The target is a ribonuclease P protein component from sulfur-oxidizing symbionts: MIIKPFRRTQRLLTAADYQRVFKKPLRSVDSSFMVLARKNSGGCARLGLAIAKKQLKRAVDRNRVKRVIRESFRQQAELLQGYDFVVLARRDTQQHNNDKLTASLERHWRKLTQPASNQPDKTNTDHQRS

The starting binder is an antibody Fv, made of heavy and light variable domains: VH: QLQLQESGPGLVKPSETLTLTCTVSGGSISDDMYVYVWIRQPPGKGLEWIGHILSDIFDNYNPSLKSRVTVSVDTSKNQFSLKLNSVAATDTALYYCARTPLSDMFNGPRIWGQGTLVTVSS VL: QSALTQPASVSGSPGQSITISCTGTSSDIDLLVLLSWYQQHPGKAPELMIYKVSKRPSGVSDRFSGSKSGNTASLTISGLQAEDEADYYCSSATFPFTVVFGGGTKLTVL

This is the structural model for those sequences.
Amino acid sequence: MIIKPFRRTQRLLTAADYQRVFKKPLRSVDSSFMVLARKNSGGCARLGLAIAKKQLKRAVDRNRVKRVIRESFRQQAELLQGYDFVVLARRDTQQHNNDKLTASLERHWRKLTQPASNQPDKTNTDHQRS
Amino acid sequence: QLQLQESGPGLVKPSETLTLTCTVSGGSISDDMYVYVWIRQPPGKGLEWIGHILSDIFDNYNPSLKSRVTVSVDTSKNQFSLKLNSVAATDTALYYCARTPLSDMFNGPRIWGQGTLVTVSS
Amino acid sequence: QSALTQPASVSGSPGQSITISCTGTSSDIDLLVLLSWYQQHPGKAPELMIYKVSKRPSGVSDRFSGSKSGNTASLTISGLQAEDEADYYCSSATFPFTVVFGGGTKLTVL
């Protein structure tokens, strides 16, 4: 199996990129992660991370979790095509080993890319159209 | 009829910890599609974002305050709280809690509390 | 200081149009993509007037409009009225997930 690189074109790069995913996201949550997804214009899959220093205080834990997420994403790149993802760490994420984190991500990827699960979450907004 | 109400002490001594609570009415703090926010305004000065929290999942803070500040949620009381350690006179401000949908978390909230004045004085 | 710079004050006469600027750093053009404007009257909480550069929430008068050009966002108030006298703040997000406000602009209606 060829390991695919994680390139800049596969990353969410701006706050606007993240906010677009947050608008009507497909959503999957467990004890390890919250994963949000949104269809893009049919391009390659893109990934954004939300791992705040206050949630995972030790740099080694943050780096480990980021590496696990990025590797899982790279290995699934063809399945994930056409979607943008945001992976949010939870407070307990650092307590989980790499196998548990990887299994969680694989379950999230499958759930979020299945046709039967492609219903957007309810729209919640305090703004109304002008 | 969503309402946010700040509560806490009006006066805190220097070096102590300030704790403020925001009570949410007409909505649920456990709804992970809404971000709850703390913002402050020193007297006669501008607005300063303190931090925000999404349920028990994600929180982030102003870098200038992050070593002293924590935001937390109490779902049983439908409240979220601000804790600011080691306060000084420069922490005297009107403190607001607010809410924004996750879909607009970077555009800022439309729904604000009334604000509560906190004075740090010996 | 703040990554968003506003003039300290602007003034205008009733019926005129005025513009309040908000300038980001020249090296971060994406800073203004999600820019918002708030109006704050004395003793009251801020009110969101504009979001995503140019969109108005429901209930906000169409006398208020927003735009950007290059690294500067603008709030324009047409048909200036006495009740428009207030402080105005721009805000945006800095990656990763940090919110900033401009220093504020006091609008005086002469």

Binder residues carry the prefix H: or L:, and target residues carry none. Numbering runs sequentially along each chain and follows no antibody scheme. The structures and binding effects described here are all computed, not measured.

The site has two neighboring parts. CDR-H3 and the light chain meet a helix bearing Ala15, Tyr18, Gln19, Phe22 and Lys23. CDR-H2 covers a hydrophobic patch of strand residues, Met34, Ala50 and Leu88, bordered by arginines and by the loop from Ala52 to Gln55. Each design modifies the template, meaning the best design so far, which at first is the starting Fv.

The first swap is H:Asp32Glu in CDR-H1, where the aspartate forms a salt bridge with Arg27 and rests against Met34. In its presence, predicted binding appears essentially unaffected, and the template stays. Glutamate keeps the bridge but leaves Met34, while H:Phe58 loses touch with Leu88. The charge may matter more here than the side chain's length.

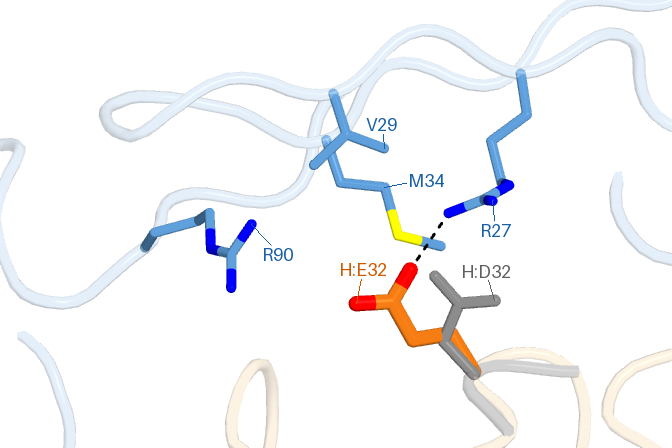
H:Asp32Glu near Arg27, Met34 and Arg90, with the old side chain gray, the new one orange and target residues blue. The close-ups each come from a single predicted structure, whose polar contacts are dashed; only those that persist from model to model count as bonds in the text.

Next, H:Ile57Trp is paired with H:Met105Glu. The CDR-H2 isoleucine lies against Met34, Leu88 and Arg90, and the CDR-H3 methionine against Phe22. Per the model, binding moves sharply downward. No reliable pose emerges, so there are no new contacts to inspect. Tryptophan could be too bulky, or glutamate could be ill at ease against an aromatic ring.

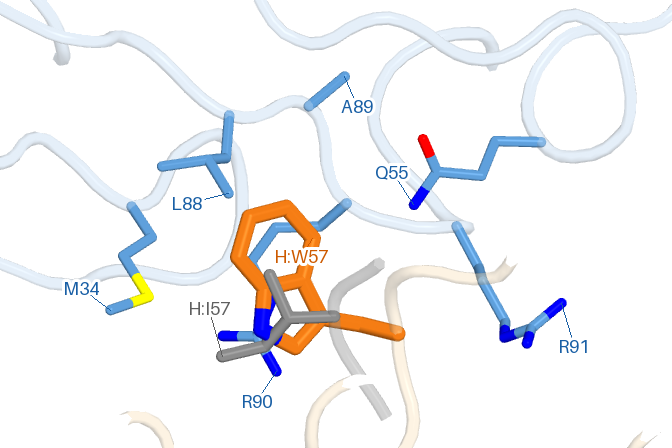
H:Ile57Trp laid onto the template's pose, beside Met34, Leu88 and Arg90.

Another design combines H:Phe58Ser with L:Arg56Gln. The CDR-H2 phenylalanine touches Ala50, Ala52 and Leu88, while the CDR-L2 arginine has no lasting target contact. The modelled complex is likely far looser than with the template, and its geometry is uncertain. Stripping a ring from the hydrophobic patch is a plausible cause, though the swaps are not tested separately.

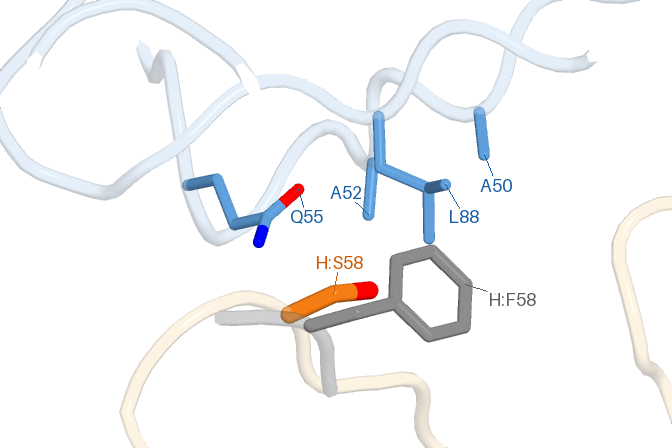
H:Phe58Ser laid onto the template's pose, near Ala50, Ala52 and Leu88.

Within CDR-H3, H:Thr100Gly and H:Asp104Glu replace a threonine with no regular target partner and an aspartate that grazes Gln19. With both present, predicted binding appears diminished. Yet the glutamate hydrogen-bonds to Gln19 and touches His127, and other residues reach Lys122 and Asn124. These gains don't explain the decline; perhaps glycine makes the loop too flexible.

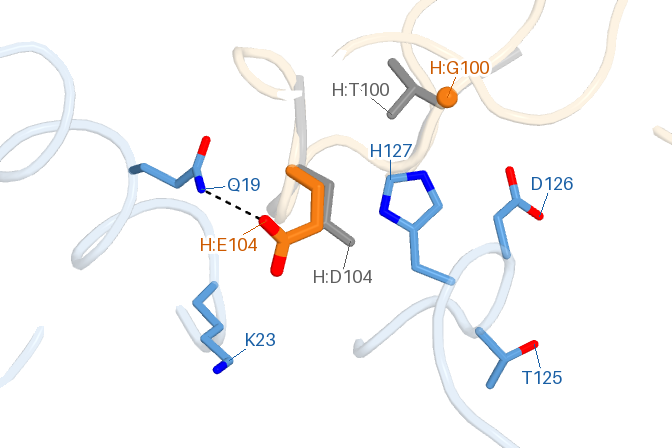
H:Thr100Gly and H:Asp104Glu with Gln19, Lys23, Asp126 and His127.

H:Pro101Asn changes a CDR-H3 proline that makes no persistent contact with the target. Computed binding falls steeply. Asparagine finds no partner either, so contacts offer no explanation. Proline's rigidity may help position the neighbors that face Phe22.

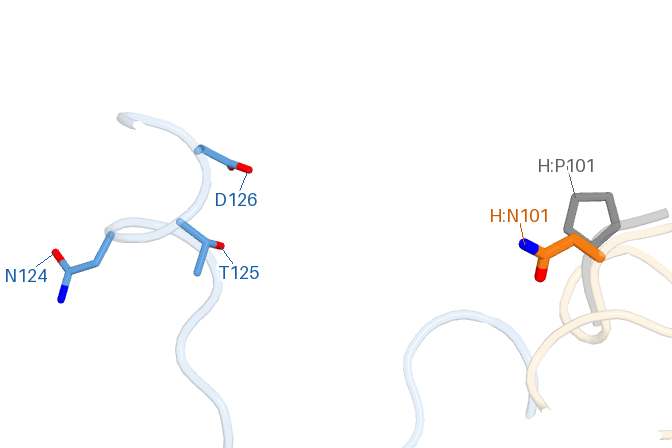
H:Pro101Asn near Asn124, Thr125 and Asp126.

H:Ile57Phe replaces the isoleucine that sits on Met34, Leu88 and Arg90 and hydrogen-bonds through its backbone to Gln55. The predicted complex is likely much tighter, and this design becomes the template. The ring keeps that packing and adds Ala89, while the residue's backbone now pairs with that of Ala52. Nearby, H:Asp56 and H:Asp59 bond to the backbones of Arg91 and Lys53, respectively, and H:Asp104 gains a salt bridge to Lys23. A flat ring probably fills the patch better, settling the whole loop against the target.

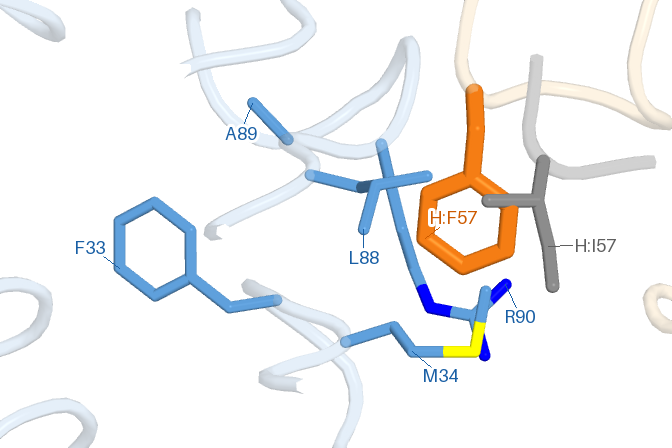
H:Ile57Phe among Phe33, Met34, Leu88, Ala89 and Arg90.

H:Phe57Ile then exchanges that ring for the original residue, alongside H:Ser103Leu in CDR-H3. The serine touches Lys23 and makes hydrogen bonds with Gln19 and Asn124. With these swaps, predicted binding appears greatly diminished, and the binder cannot be placed with confidence. Losing the ring presumably hurts, and leucine may also fit poorly in serine's polar surroundings.

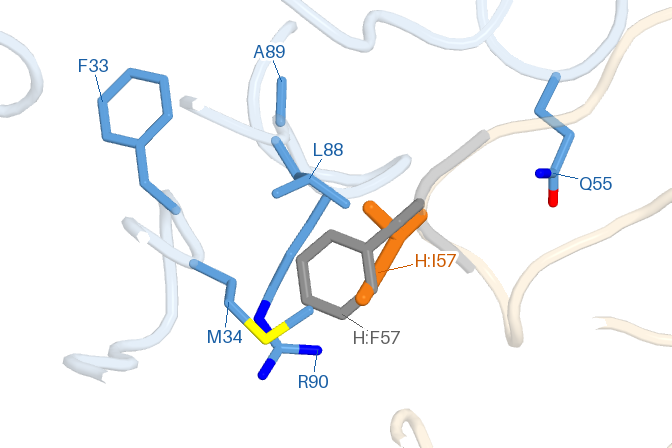
H:Phe57Ile laid onto the template's pose, near Met34, Gln55, Leu88 and Arg90.

In CDR-L1, L:Leu35Val shortens a residue with no sustained target contact. Per the model, binding moves downward. Valine also stays clear of the target, but CDR-H2 loses hydrogen bonds to the backbone from Ala52 to Lys54, and L:Lys52 approaches the like-charged Lys23. The leucine may support the binding loops indirectly.

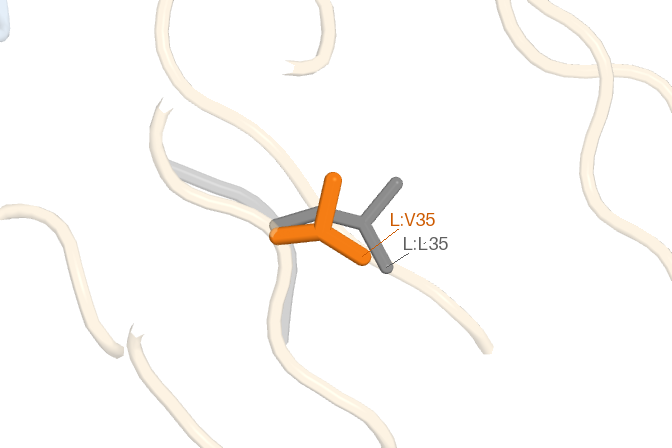
L:Leu35Val, with no target residue close enough to draw.

H:Asp104Thr replaces the CDR-H3 aspartate that pairs with Lys23. The modelled complex is likely about as tight as before, so the template stays. Threonine only brushes Gln19, which trades a hydrogen bond with H:Ser103 for one with H:Asn107. The salt bridge seems dispensable, as is common where water competes for the charges.

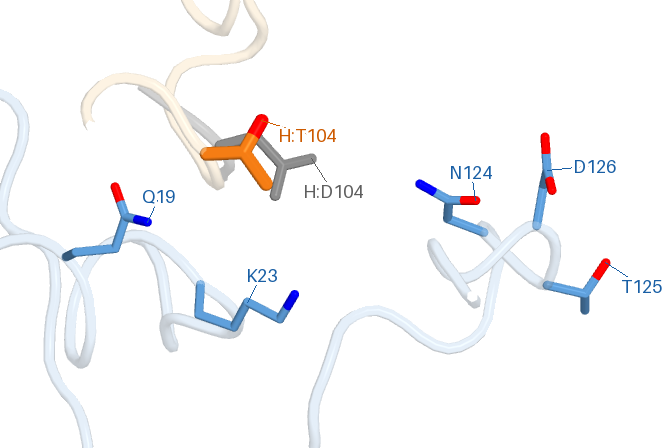
H:Asp104Thr near Gln19, Lys23 and Asn124.

L:Phe97Tyr adds a hydroxyl to a CDR-L3 ring that leans on Tyr18. In its presence, predicted binding appears weaker. Tyrosine holds no stable contact, L:Phe95 leaves Leu13, and the CDR-H2 bonds to the Ala52 and Lys53 backbones disappear. The hydroxyl is probably hard to accommodate in this largely nonpolar spot.

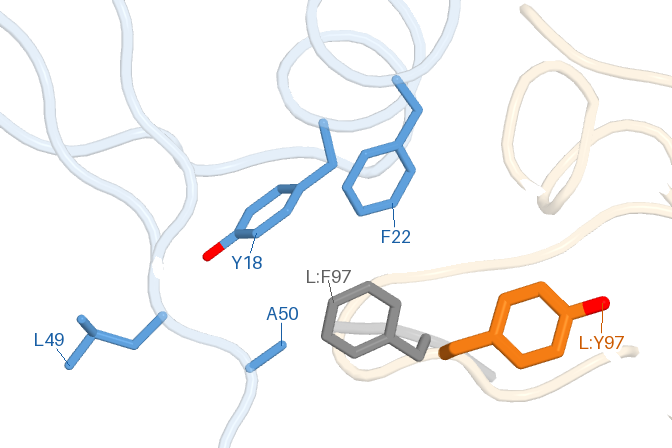
L:Phe97Tyr beside Tyr18, Phe22, Leu49 and Ala50.

The next design joins H:Ser55Tyr, at a CDR-H2 serine that skims Gln55, with H:Asp104Glu, at the partner of Lys23. Computed binding moves upward, and both swaps enter the template. Tyrosine lies along Arg91 and hydrogen-bonds to it, H:Asp56 gains a salt bridge to the same arginine, and the backbones of H:Leu54 and H:Asp56 bond to Gln55. The glutamate has no lasting contact. Aromatic rings pair well with arginine's flat charged group, so tyrosine is a plausible contributor, but neither swap is tested alone.

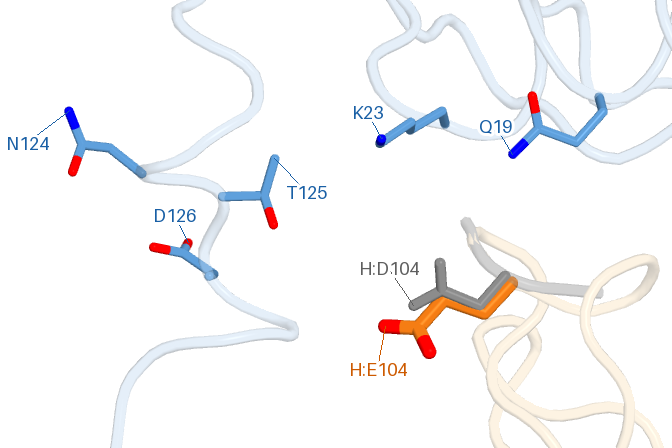
H:Asp104Glu with Gln19, Lys23 and Asn124 through Asp126.

H:Ile53Leu and H:Phe57Gln both alter CDR-H2, where the isoleucine touches Gln55 and the phenylalanine covers the patch around Met34 and Leu88. The predicted complex is likely far looser than with the template. Leucine lets go of Gln55. Glutamine keeps Arg90 and makes a backbone bond to Gln55, but gives up Met34, Leu88, Ala89 and Ala52. A polar amide is probably a poor cover for this patch, although either swap could contribute.

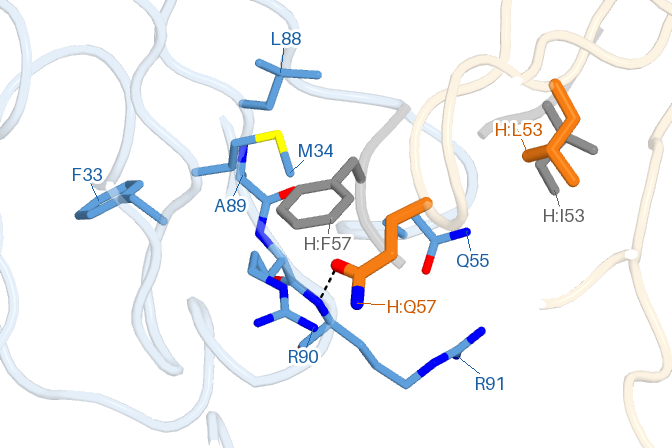
H:Ile53Leu and H:Phe57Gln with Met34, Gln55, Leu88, Arg90 and Arg91.

H:Ile53Leu is also tried with H:Phe106Trp, at a CDR-H3 ring nestled against Ala15, Tyr18, Gln19 and Phe22. With this pair, predicted binding appears strongly diminished. Tryptophan loses Ala15, leucine again misses Gln55, and the hydrogen bond from H:Tyr55 to Arg91 breaks. The larger ring may fit the helix poorly, or leucine's different branching may unsettle CDR-H2.

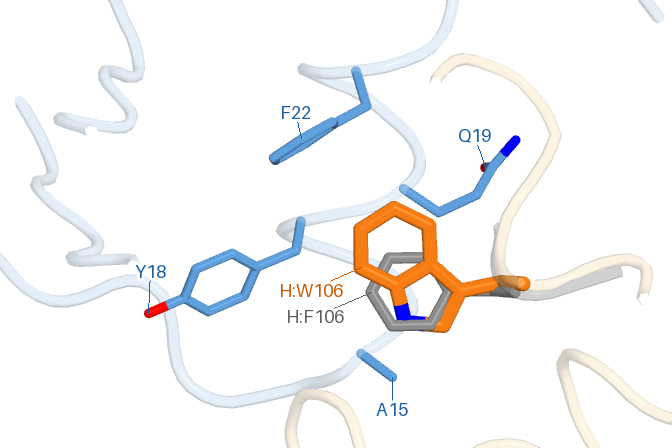
H:Phe106Trp against Ala15, Tyr18, Gln19 and Phe22.

H:Ile53Lys changes only the isoleucine that touches Gln55. Per the model, binding drops relative to the template. The binder shifts, lysine scarcely reaches Gln55, and the hydrogen bonds from H:Leu54 to Gln55 and H:Tyr55 to Arg91 vanish. Both leucine designs lose those bonds too, suggesting that isoleucine's shape braces the loop. A positive charge near Lys53 and Lys54 may add to the cost.

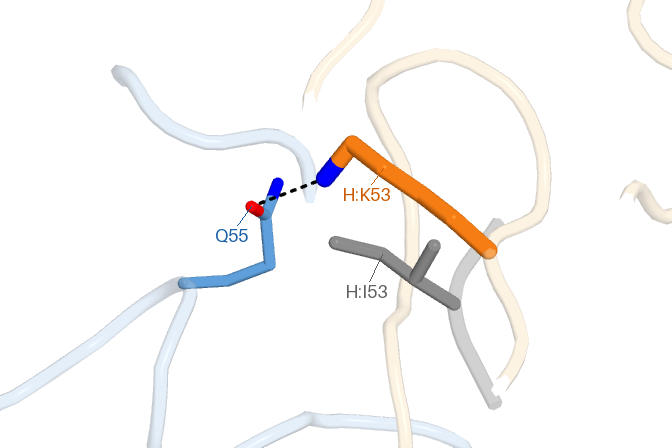
H:Ile53Lys beside Gln55.

The best design overall carries H:Ser55Tyr, H:Ile57Phe and H:Asp104Glu. Its interface is modelled with confidence, and it is predicted to bind far better than the starting Fv.

Its sequence is: VH: QLQLQESGPGLVKPSETLTLTCTVSGGSISDDMYVYVWIRQPPGKGLEWIGHILYDFFDNYNPSLKSRVTVSVDTSKNQFSLKLNSVAATDTALYYCARTPLSEMFNGPRIWGQGTLVTVSS VL: QSALTQPASVSGSPGQSITISCTGTSSDIDLLVLLSWYQQHPGKAPELMIYKVSKRPSGVSDRFSGSKSGNTASLTISGLQAEDEADYYCSSATFPFTVVFGGGTKLTVL

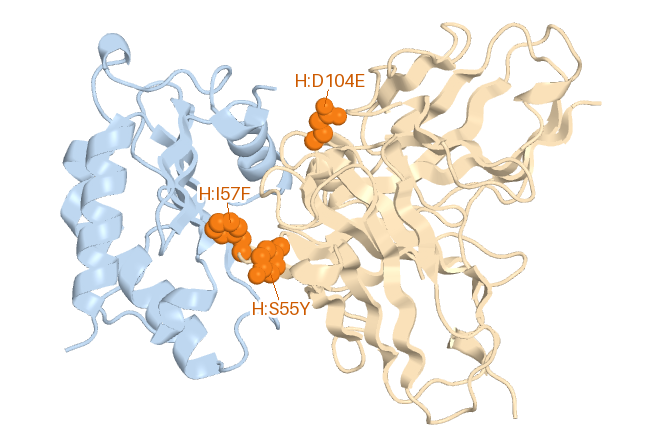
The final complex, with the target pale blue, the binder pale orange and the side chains changed from the start as orange spheres.

Against this target, the predictions favor a CDR-H2 that combines aromatic packing with hydrogen bonds to the target's backbone. H:Phe57, the clearest single gain, joins H:Phe58 over Met34, Ala50 and Leu88. Around them, H:Tyr55 and the acidic H:Asp32, H:Asp56 and H:Asp59 engage the basic rim, while H:Ile53 rests on Gln55. On the helix, the favored design keeps hydrophobic side chains, including H:Met105, H:Phe106 and L:Phe97, against Phe22 and Tyr18. Position H:104 looks tolerant, and H:32 accepts either acid.

The predictions argue against lysine at H:53, tyrosine at L:97, asparagine at H:101 and valine at L:35, even though the last two positions make no steady contact with the target. More tentatively, because the evidence comes from paired swaps, they discourage making the hydrophobic contacts polar or enlarging them to tryptophan.